# An antibody Fv against a GntR-type helix-turn-helix protein

An arginine on a target helix sits at the center of this site, met by residues from both antibody chains. The target is an HTH gntR-type domain-containing protein from Eubacteriales. All structures and effects described here come from computation, not from experiment.

Target sequence: MKADQGNNLSEMVYHYLLDMILSMKIKPGDRIPEARIATQFGISRTPIRDAMKQLANDGILNIYPNRFAEVKM

Starting Fv: VH: EVQLVESGGSVVQPGRALRLSCAASGITFSLYAMYWVRQAPGKGLEWLGYIWGRSGRTYYADSVKGRFTISRDNSKNTLYLQMNSLRIEDTAVYYCAKEDDGGNPLSIRLDVWGQGTTVTVSS VL: QSVLTQPRSVSGSPGQSVTISCTGTSSDVRYMNYVSWYQQHPGKAPKFMIYDVSKRASGVPDRFSGSKSGNTASLIISGLQAEDEADYYCSSLDSSENVVFGGGTQLTVL

The two are predicted to dock like this:
Amino acid sequence: MKADQGNNLSEMVYHYLLDMILSMKIKPGDRIPEARIATQFGISRTPIRDAMKQLANDGILNIYPNRFAEVKM
Amino acid sequence: EVQLVESGGSVVQPGRALRLSCAASGITFSLYAMYWVRQAPGKGLEWLGYIWGRSGRTYYADSVKGRFTISRDNSKNTLYLQMNSLRIEDTAVYYCAKEDDGGNPLSIRLDVWGQGTTVTVSS
Amino acid sequence: QSVLTQPRSVSGSPGQSVTISCTGTSSDVRYMNYVSWYQQHPGKAPKFMIYDVSKRASGVPDRFSGSKSGNTASLIISGLQAEDEADYYCSSLDSSENVVFGGGTQLTVL
Repeated sequence: MKADQGNNLSEMVYHYLLDMILSMKIKPGDRIPEARIATQFGISRTPIRDAMKQLANDGILNIYPNRFAEVKM
Repeated sequence: EVQLVESGGSVVQPGRALRLSCAASGITFSLYAMYWVRQAPGKGLEWLGYIWGRSGRTYYADSVKGRFTISRDNSKNTLYLQMNSLRIEDTAVYYCAKEDDGGNPLSIRLDVWGQGTTVTVSS
Repeated sequence: QSVLTQPRSVSGSPGQSVTISCTGTSSDVRYMNYVSWYQQHPGKAPKFMIYDVSKRASGVPDRFSGSKSGNTASLIISGLQAEDEADYYCSSLDSSENVVFGGGTQLTVL
């Protein structure tokens, strides 16, 4: 049985973004650049959006109706 | 010392194709995102696209999407720009540039540039 | 045209200070914390000068500085010298994650 690589990718992106936010490399109010991160890691946008949803559930990001995510103040 | 050297620029007729090269030295090439930027005579800088080192994924400006292809050969430390269906408005100096190792996807930091290679599209 | 607006030209005398502005639309202000500046002398490639609004690239003299207010980034050049005569470009991401350059500003040292 093969592991679901989509779940692993989403967790990798989650921890990448969290580390960037906690280190203040990505600052409150910044919009997350989905396309650049997708090309940086060579992945689709889906695991990135899943990670951003998890970060929003954890109270770290705001997600807006046009699918922008930004770091909470 | 990091150096980038473009080559392959020439005078070509509209509708033709041309491939530019950018040879990199003094770095571990595969670690860096690479960019193509052009400058038409008397005009400003125009970003064309970039390619990530590890993923090899590309992102293009709308003005060249579908006509230009960026690629790299990490074993040869070389970046390429394949230009198809060239138009007179593609006449420019073409630069390659290296992104620094900042690790911040929000920040565009093109710290090393080549000298440029000139493409002239005329009938 | 660019979503980053720069004046076409500015001028100053040796020893004085000049400011070059780079103004984004309100939608682009989200990336204005990450504006970079490039200097370009005639016939040469651009040179990386400032990143993230105010941080100097390696080897850049401290008479070059940067700031931001609202949606306008500024490059400030104090103690103007003849070799500062060049074109200056700001750069950032736009709202679609395209890399954009301002239209360029020609600095003349009189």

Numbering is sequential along each chain, and antibody residues are marked heavy or light. The arginine is target R36. Each mutant is made from, and compared with, the best design so far, called the reference.

## The heavy loops around the target helix

What happens with heavy P105→K in CDR-H3? The mutant ranks worse. The proline rests against target P33 and I37, and its backbone hydrogen-bonds to R36. The lysine mutant has no reliable pose, but a long, charged side chain probably suits this nonpolar patch poorly.

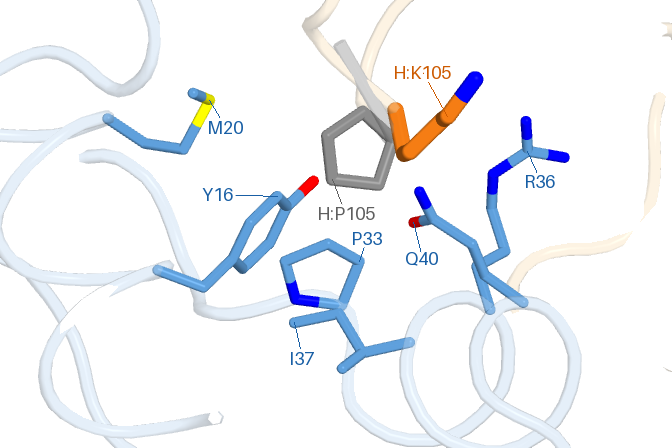
Heavy P105→K near target P33, R36 and I37, with the old side chain gray, the new one orange and target residues blue. In every panel, a dashed line is a polar contact in that particular model; the text counts only contacts that most of the models share.

How do heavy R57→P, G103→N and S107→K fare together? They are expected to reduce affinity. Heavy R57 lies against target T39 and bonds to the G42 backbone, while heavy G103 and S107 only graze the target. The new contacts are uncertain, and no single replacement can be blamed.

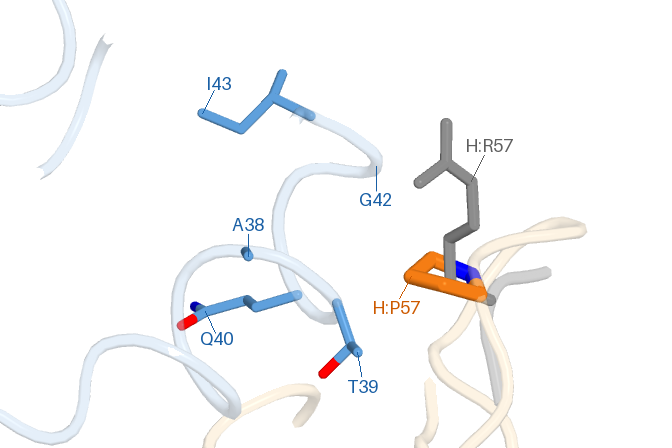
Heavy R57→P, laid onto the reference pose, near target T39 and G42.

What about heavy Y50→W and W52→Y with light L93→Y? This set is computed to be unfavorable. Heavy W52 covers target R36, T39 and Q40, light L93 leans on R36, and heavy Y50 lies close by. The mutant cannot be placed confidently; larger rings may crowd the arginine.

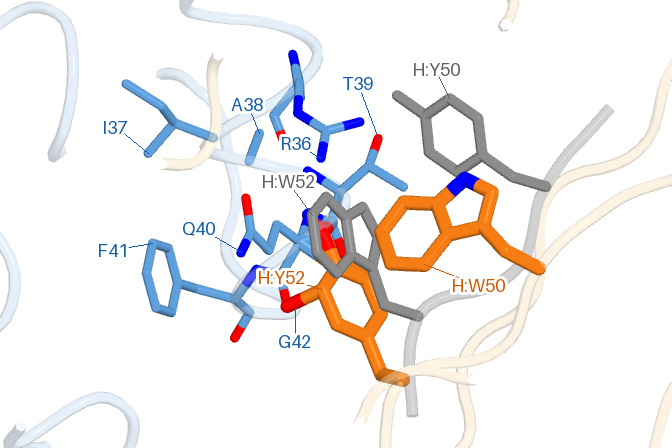
Heavy W52→Y and Y50→W beside target R36, T39 and Q40.

What follows from heavy Y35→D, N104→V and L106→R? The design ranks far worse. Heavy Y35 hydrogen-bonds to target R36, heavy N104 to the target K25 backbone, and heavy L106 nestles against target I26, D30 and P33. No dependable structure emerges, though valine cannot make side-chain hydrogen bonds and arginine would bring charge into a partly nonpolar spot.

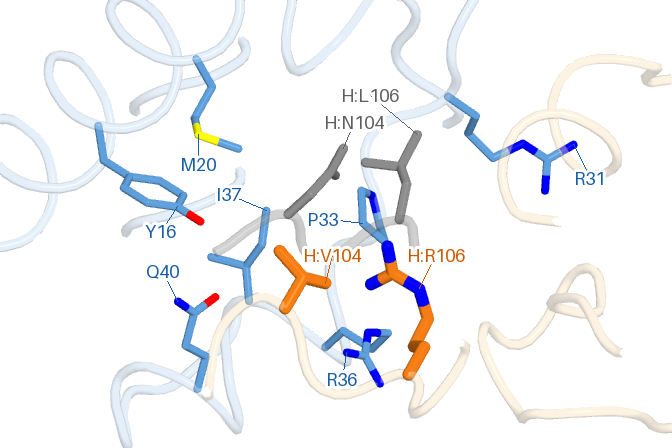
Heavy N104→V and L106→R, laid onto the reference pose, near target M20, R31 and P33.

## The flanks at target T39 and R31

How does heavy S55→N combine with light R30→S? The pair is expected to enhance affinity and becomes the reference. Heavy N55 keeps the bond to the target T39 backbone and adds one to that of Q40. Light R30 sat against target R31, positive beside positive, whereas serine only brushes that loop. Relief of repulsion plausibly helps, although neither replacement is tested alone.

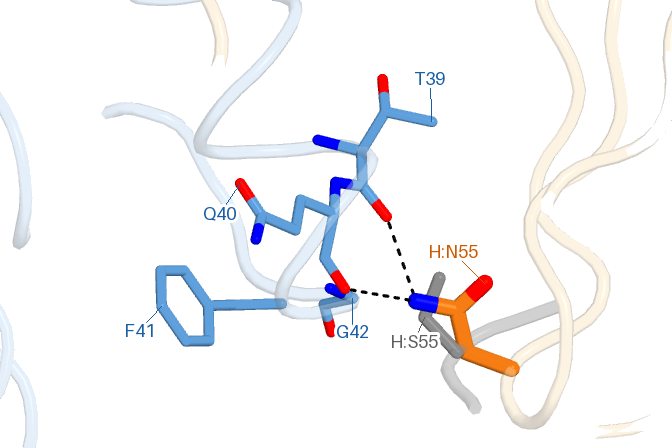
Heavy S55→N beside target T39 and Q40.

What does light S95→N do in CDR-L3? It ranks better and is carried forward. Serine hardly reaches target R31, but asparagine lies against it and makes a backbone hydrogen bond. Light Y31 and Y34 gain bonds to the backbone of target R31 and K27, respectively, while heavy P105 leaves target P33. The longer polar side chain seems to settle the light chain against this loop.

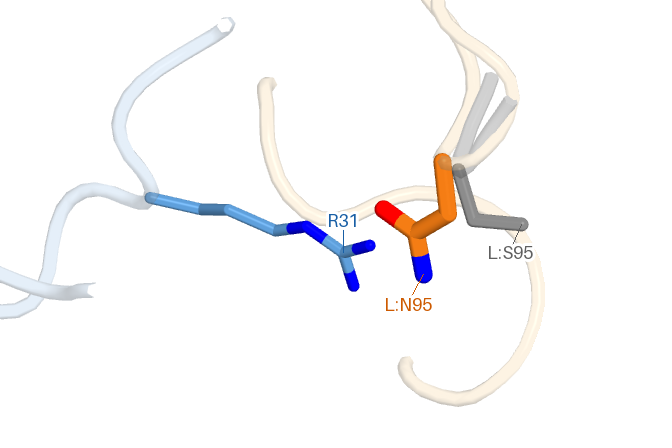
Light S95→N beside target R31.

## Charged and aromatic contacts around target R36

What is the effect of heavy E99→N and G103→D with light Y34→F? It is computed to be strongly unfavorable. In the reference, heavy E99 forms a salt bridge with target R36, and light Y34 hydrogen-bonds to target D30 and the K25 and K27 backbone. The mutant's pose is unresolved, but it lacks both that carboxylate and that hydroxyl.

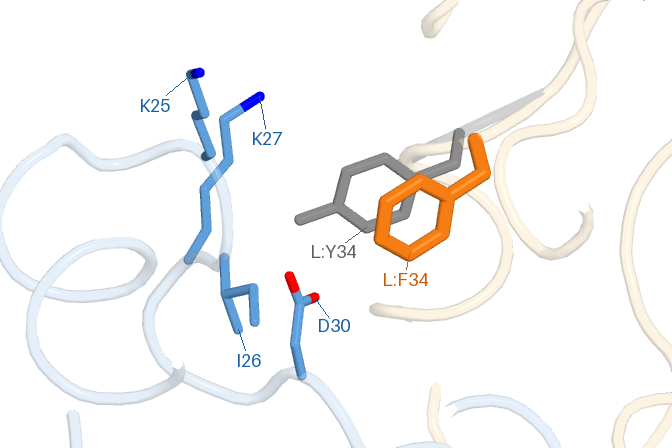
Light Y34→F, laid onto the reference pose, near target K25, K27 and D30.

And heavy R57→H with light E97→K? A large drop in affinity is expected. Heavy R57 touches target T39 and G42, while light E97 bonds to the backbone of target E34, A35 and R36. The start of a helix exposes NH groups that suit a carboxylate, so lysine is a likely mismatch, though no trustworthy pose confirms this.

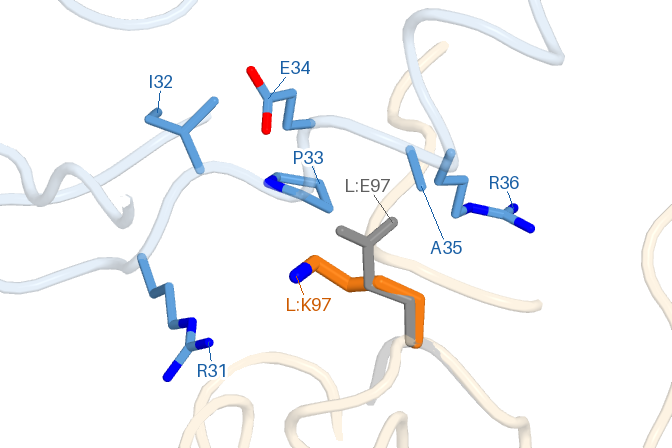
Light E97→K, laid onto the reference pose, near target E34, A35 and R36.

Where do heavy Y35→V and W52→F with light Y31→K leave the design? It ranks about the same, and the reference stays. Heavy F52 covers the same target residues as tryptophan, but heavy V35 loses the bond to target R36, and light K31 trades target R31 and P33 for G29. New packing by heavy P105 and I108 may compensate.

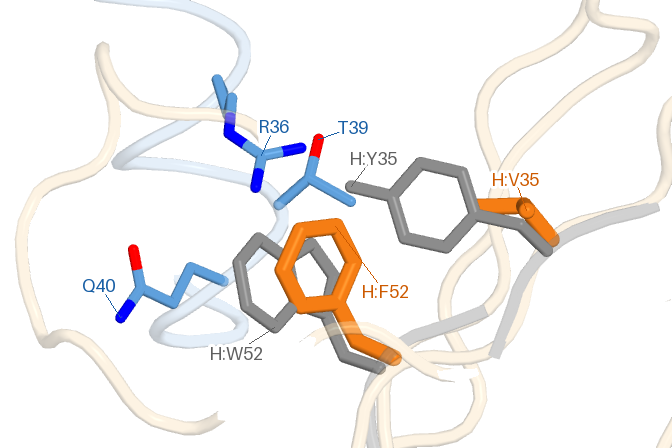
Heavy W52→F and Y35→V near target R36, T39 and Q40.

What comes of heavy N55→S and R57→D with light N98→D? The combination is computed to be favorable and becomes the reference. The restored heavy S55 bonds only to the target T39 backbone. Heavy D57 keeps target T39 but loses G42, and heavy W52 regains a hydrogen bond to T39. Light 98 makes no lasting contact as either residue. Added negative charge may suit this site's arginines, but the contacts do not clearly explain the gain.

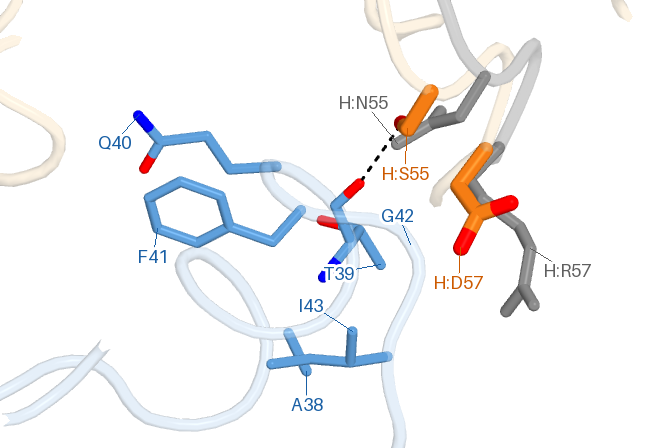
Heavy N55→S and R57→D near target T39, Q40 and G42.

How do heavy E99→Y and light N95→Q compare? They rank far worse. Heavy E99 pairs with target R36, and light N95 rests on target R31. The new arrangement is unclear, but tyrosine cannot supply the salt bridge, a loss shared with the earlier asparagine there.

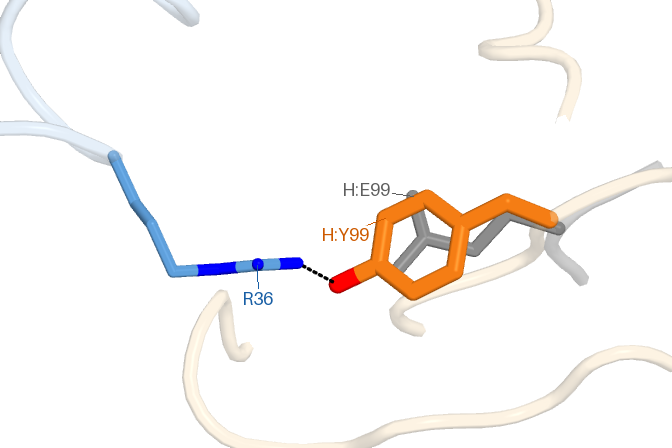
Heavy E99→Y beside target R36.

What results from heavy Y35→Q and D57→P? Affinity is expected to fall. Heavy Q35 loses the bond to target R36, while heavy P57 still touches target T39. That bond was lost earlier without a net penalty, so proline's rigidity or the missing negative charge may matter.

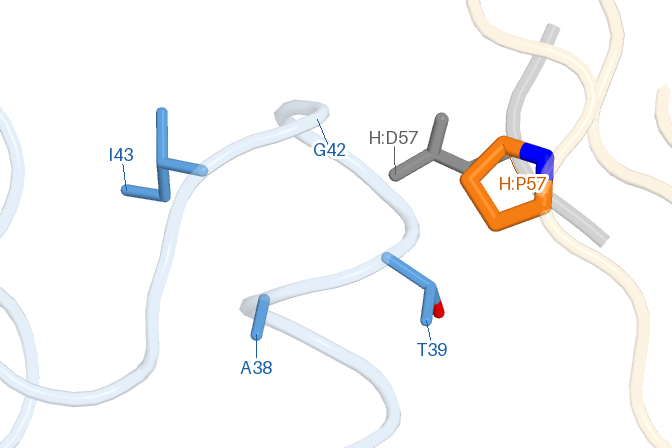
Heavy D57→P near target T39 and G42.

Does heavy W52→F with light E97→F change things? Yes, the mutant ranks far worse. Its contacts cannot be modelled reliably. Phenylalanine at heavy 52 was tolerated in an earlier combination, so suspicion falls on light F97, whose ring cannot hydrogen-bond to the backbone of target E34, A35 and R36.

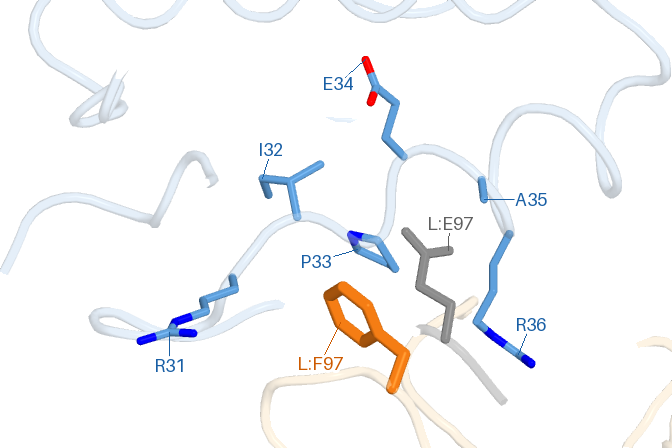
Light E97→F near target P33, E34, A35 and R36.

## CDR-L1 and the target loop

What do heavy I108→V, light S30→N and light Y34→F bring? They are expected to reduce affinity sharply. Heavy V108 and light N30 keep their predecessors' contacts. Light F34 still lies against target D30 but no longer bonds to it or to K25, and light Y31 loses its bond to target R31. The missing hydroxyl is the likeliest cause, despite new bonds elsewhere.

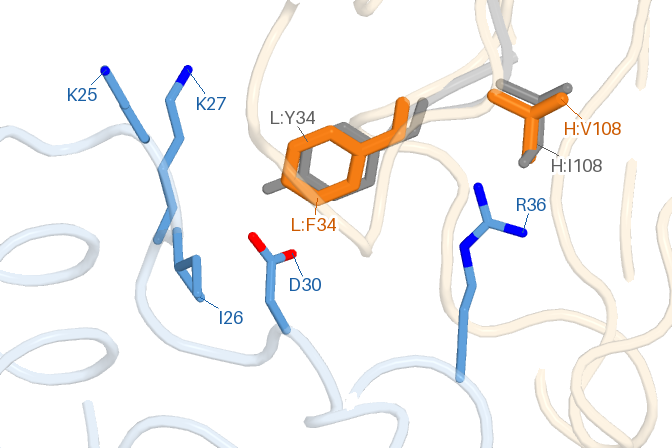
Light Y34→F and heavy I108→V with target K25, D30 and R36.

How does light Y34→Q fare alongside light E97→N? The pair is computed to be highly unfavorable. The original residues hydrogen-bond to the target's K25–D30 loop and the start of the R36 helix. With no firm pose, one can only infer that shorter, neutral amides lack the reach or charge to replace them.

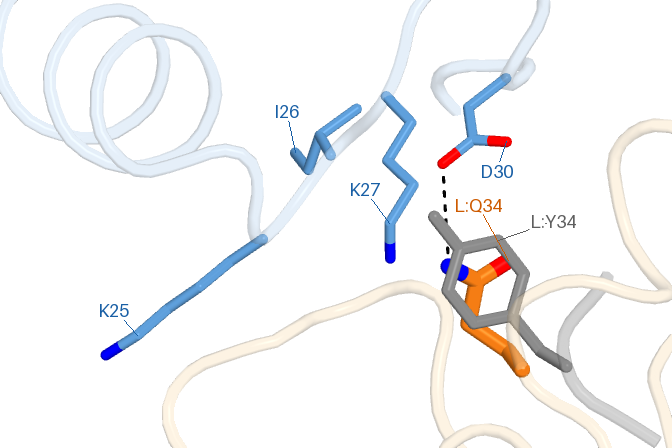
Light Y34→Q near target K25 and D30.

What about heavy S55→R with light Y31→R and N95→V? This mutant ranks far worse. Heavy R55 bonds to the backbone of target G42 instead of T39, and heavy W52 loses its packing on target R36 and its bond to T39. Light V95 still touches target R31, but the new light arginine makes no lasting contact, perhaps because like charges repel.

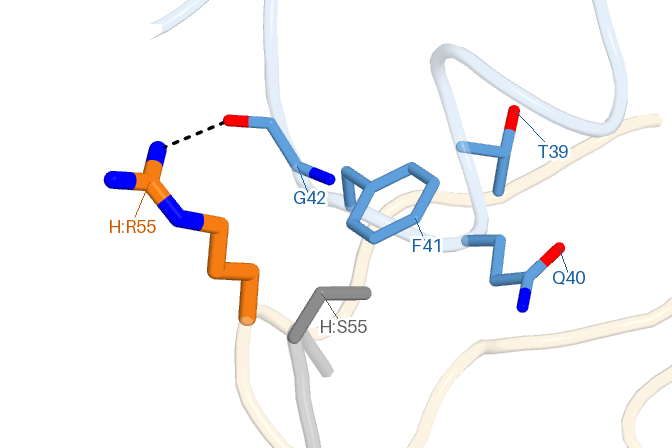
Heavy S55→R near target T39 and G42.

## The interface as a whole

The best design carries heavy R57→D and light R30→S, S95→N and N98→D. It ranks far better than the start, and its interface is predicted with confidence.

Final Fv: VH: EVQLVESGGSVVQPGRALRLSCAASGITFSLYAMYWVRQAPGKGLEWLGYIWGRSGDTYYADSVKGRFTISRDNSKNTLYLQMNSLRIEDTAVYYCAKEDDGGNPLSIRLDVWGQGTTVTVSS VL: QSVLTQPRSVSGSPGQSVTISCTGTSSDVSYMNYVSWYQQHPGKAPKFMIYDVSKRASGVPDRFSGSKSGNTASLIISGLQAEDEADYYCSSLDNSEDVVFGGGTQLTVL

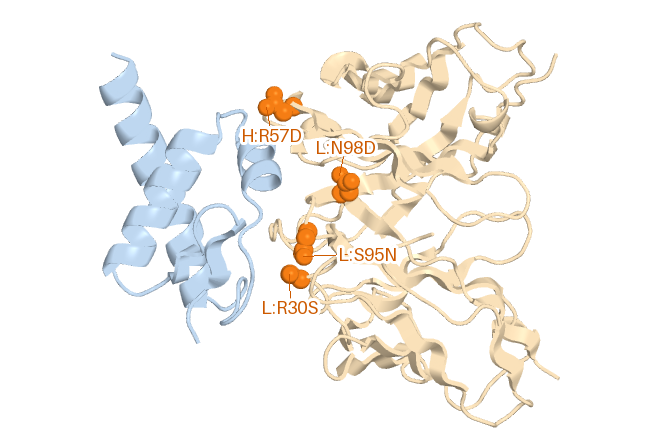
The final complex, with the target pale blue, the binder pale orange and side chains that differ from the start as orange spheres.

The predictions favor glutamate at heavy 99 to pair with target R36, glutamate at light 97 to cap the helix, and tyrosine at light 34 to bond with target K25 and D30. Around these, they favor an aromatic ring at heavy 52, proline at heavy 105 and nonpolar leucine at heavy 106. Beside target R31, they prefer neutral polar residues: serine at light 30 and asparagine at light 95.

Most of these preferences are inferred from combined replacements. Together they advise against adding positive charge near the target's arginines or the start of that helix, and against giving up the two carboxylates or the light Y34 hydroxyl.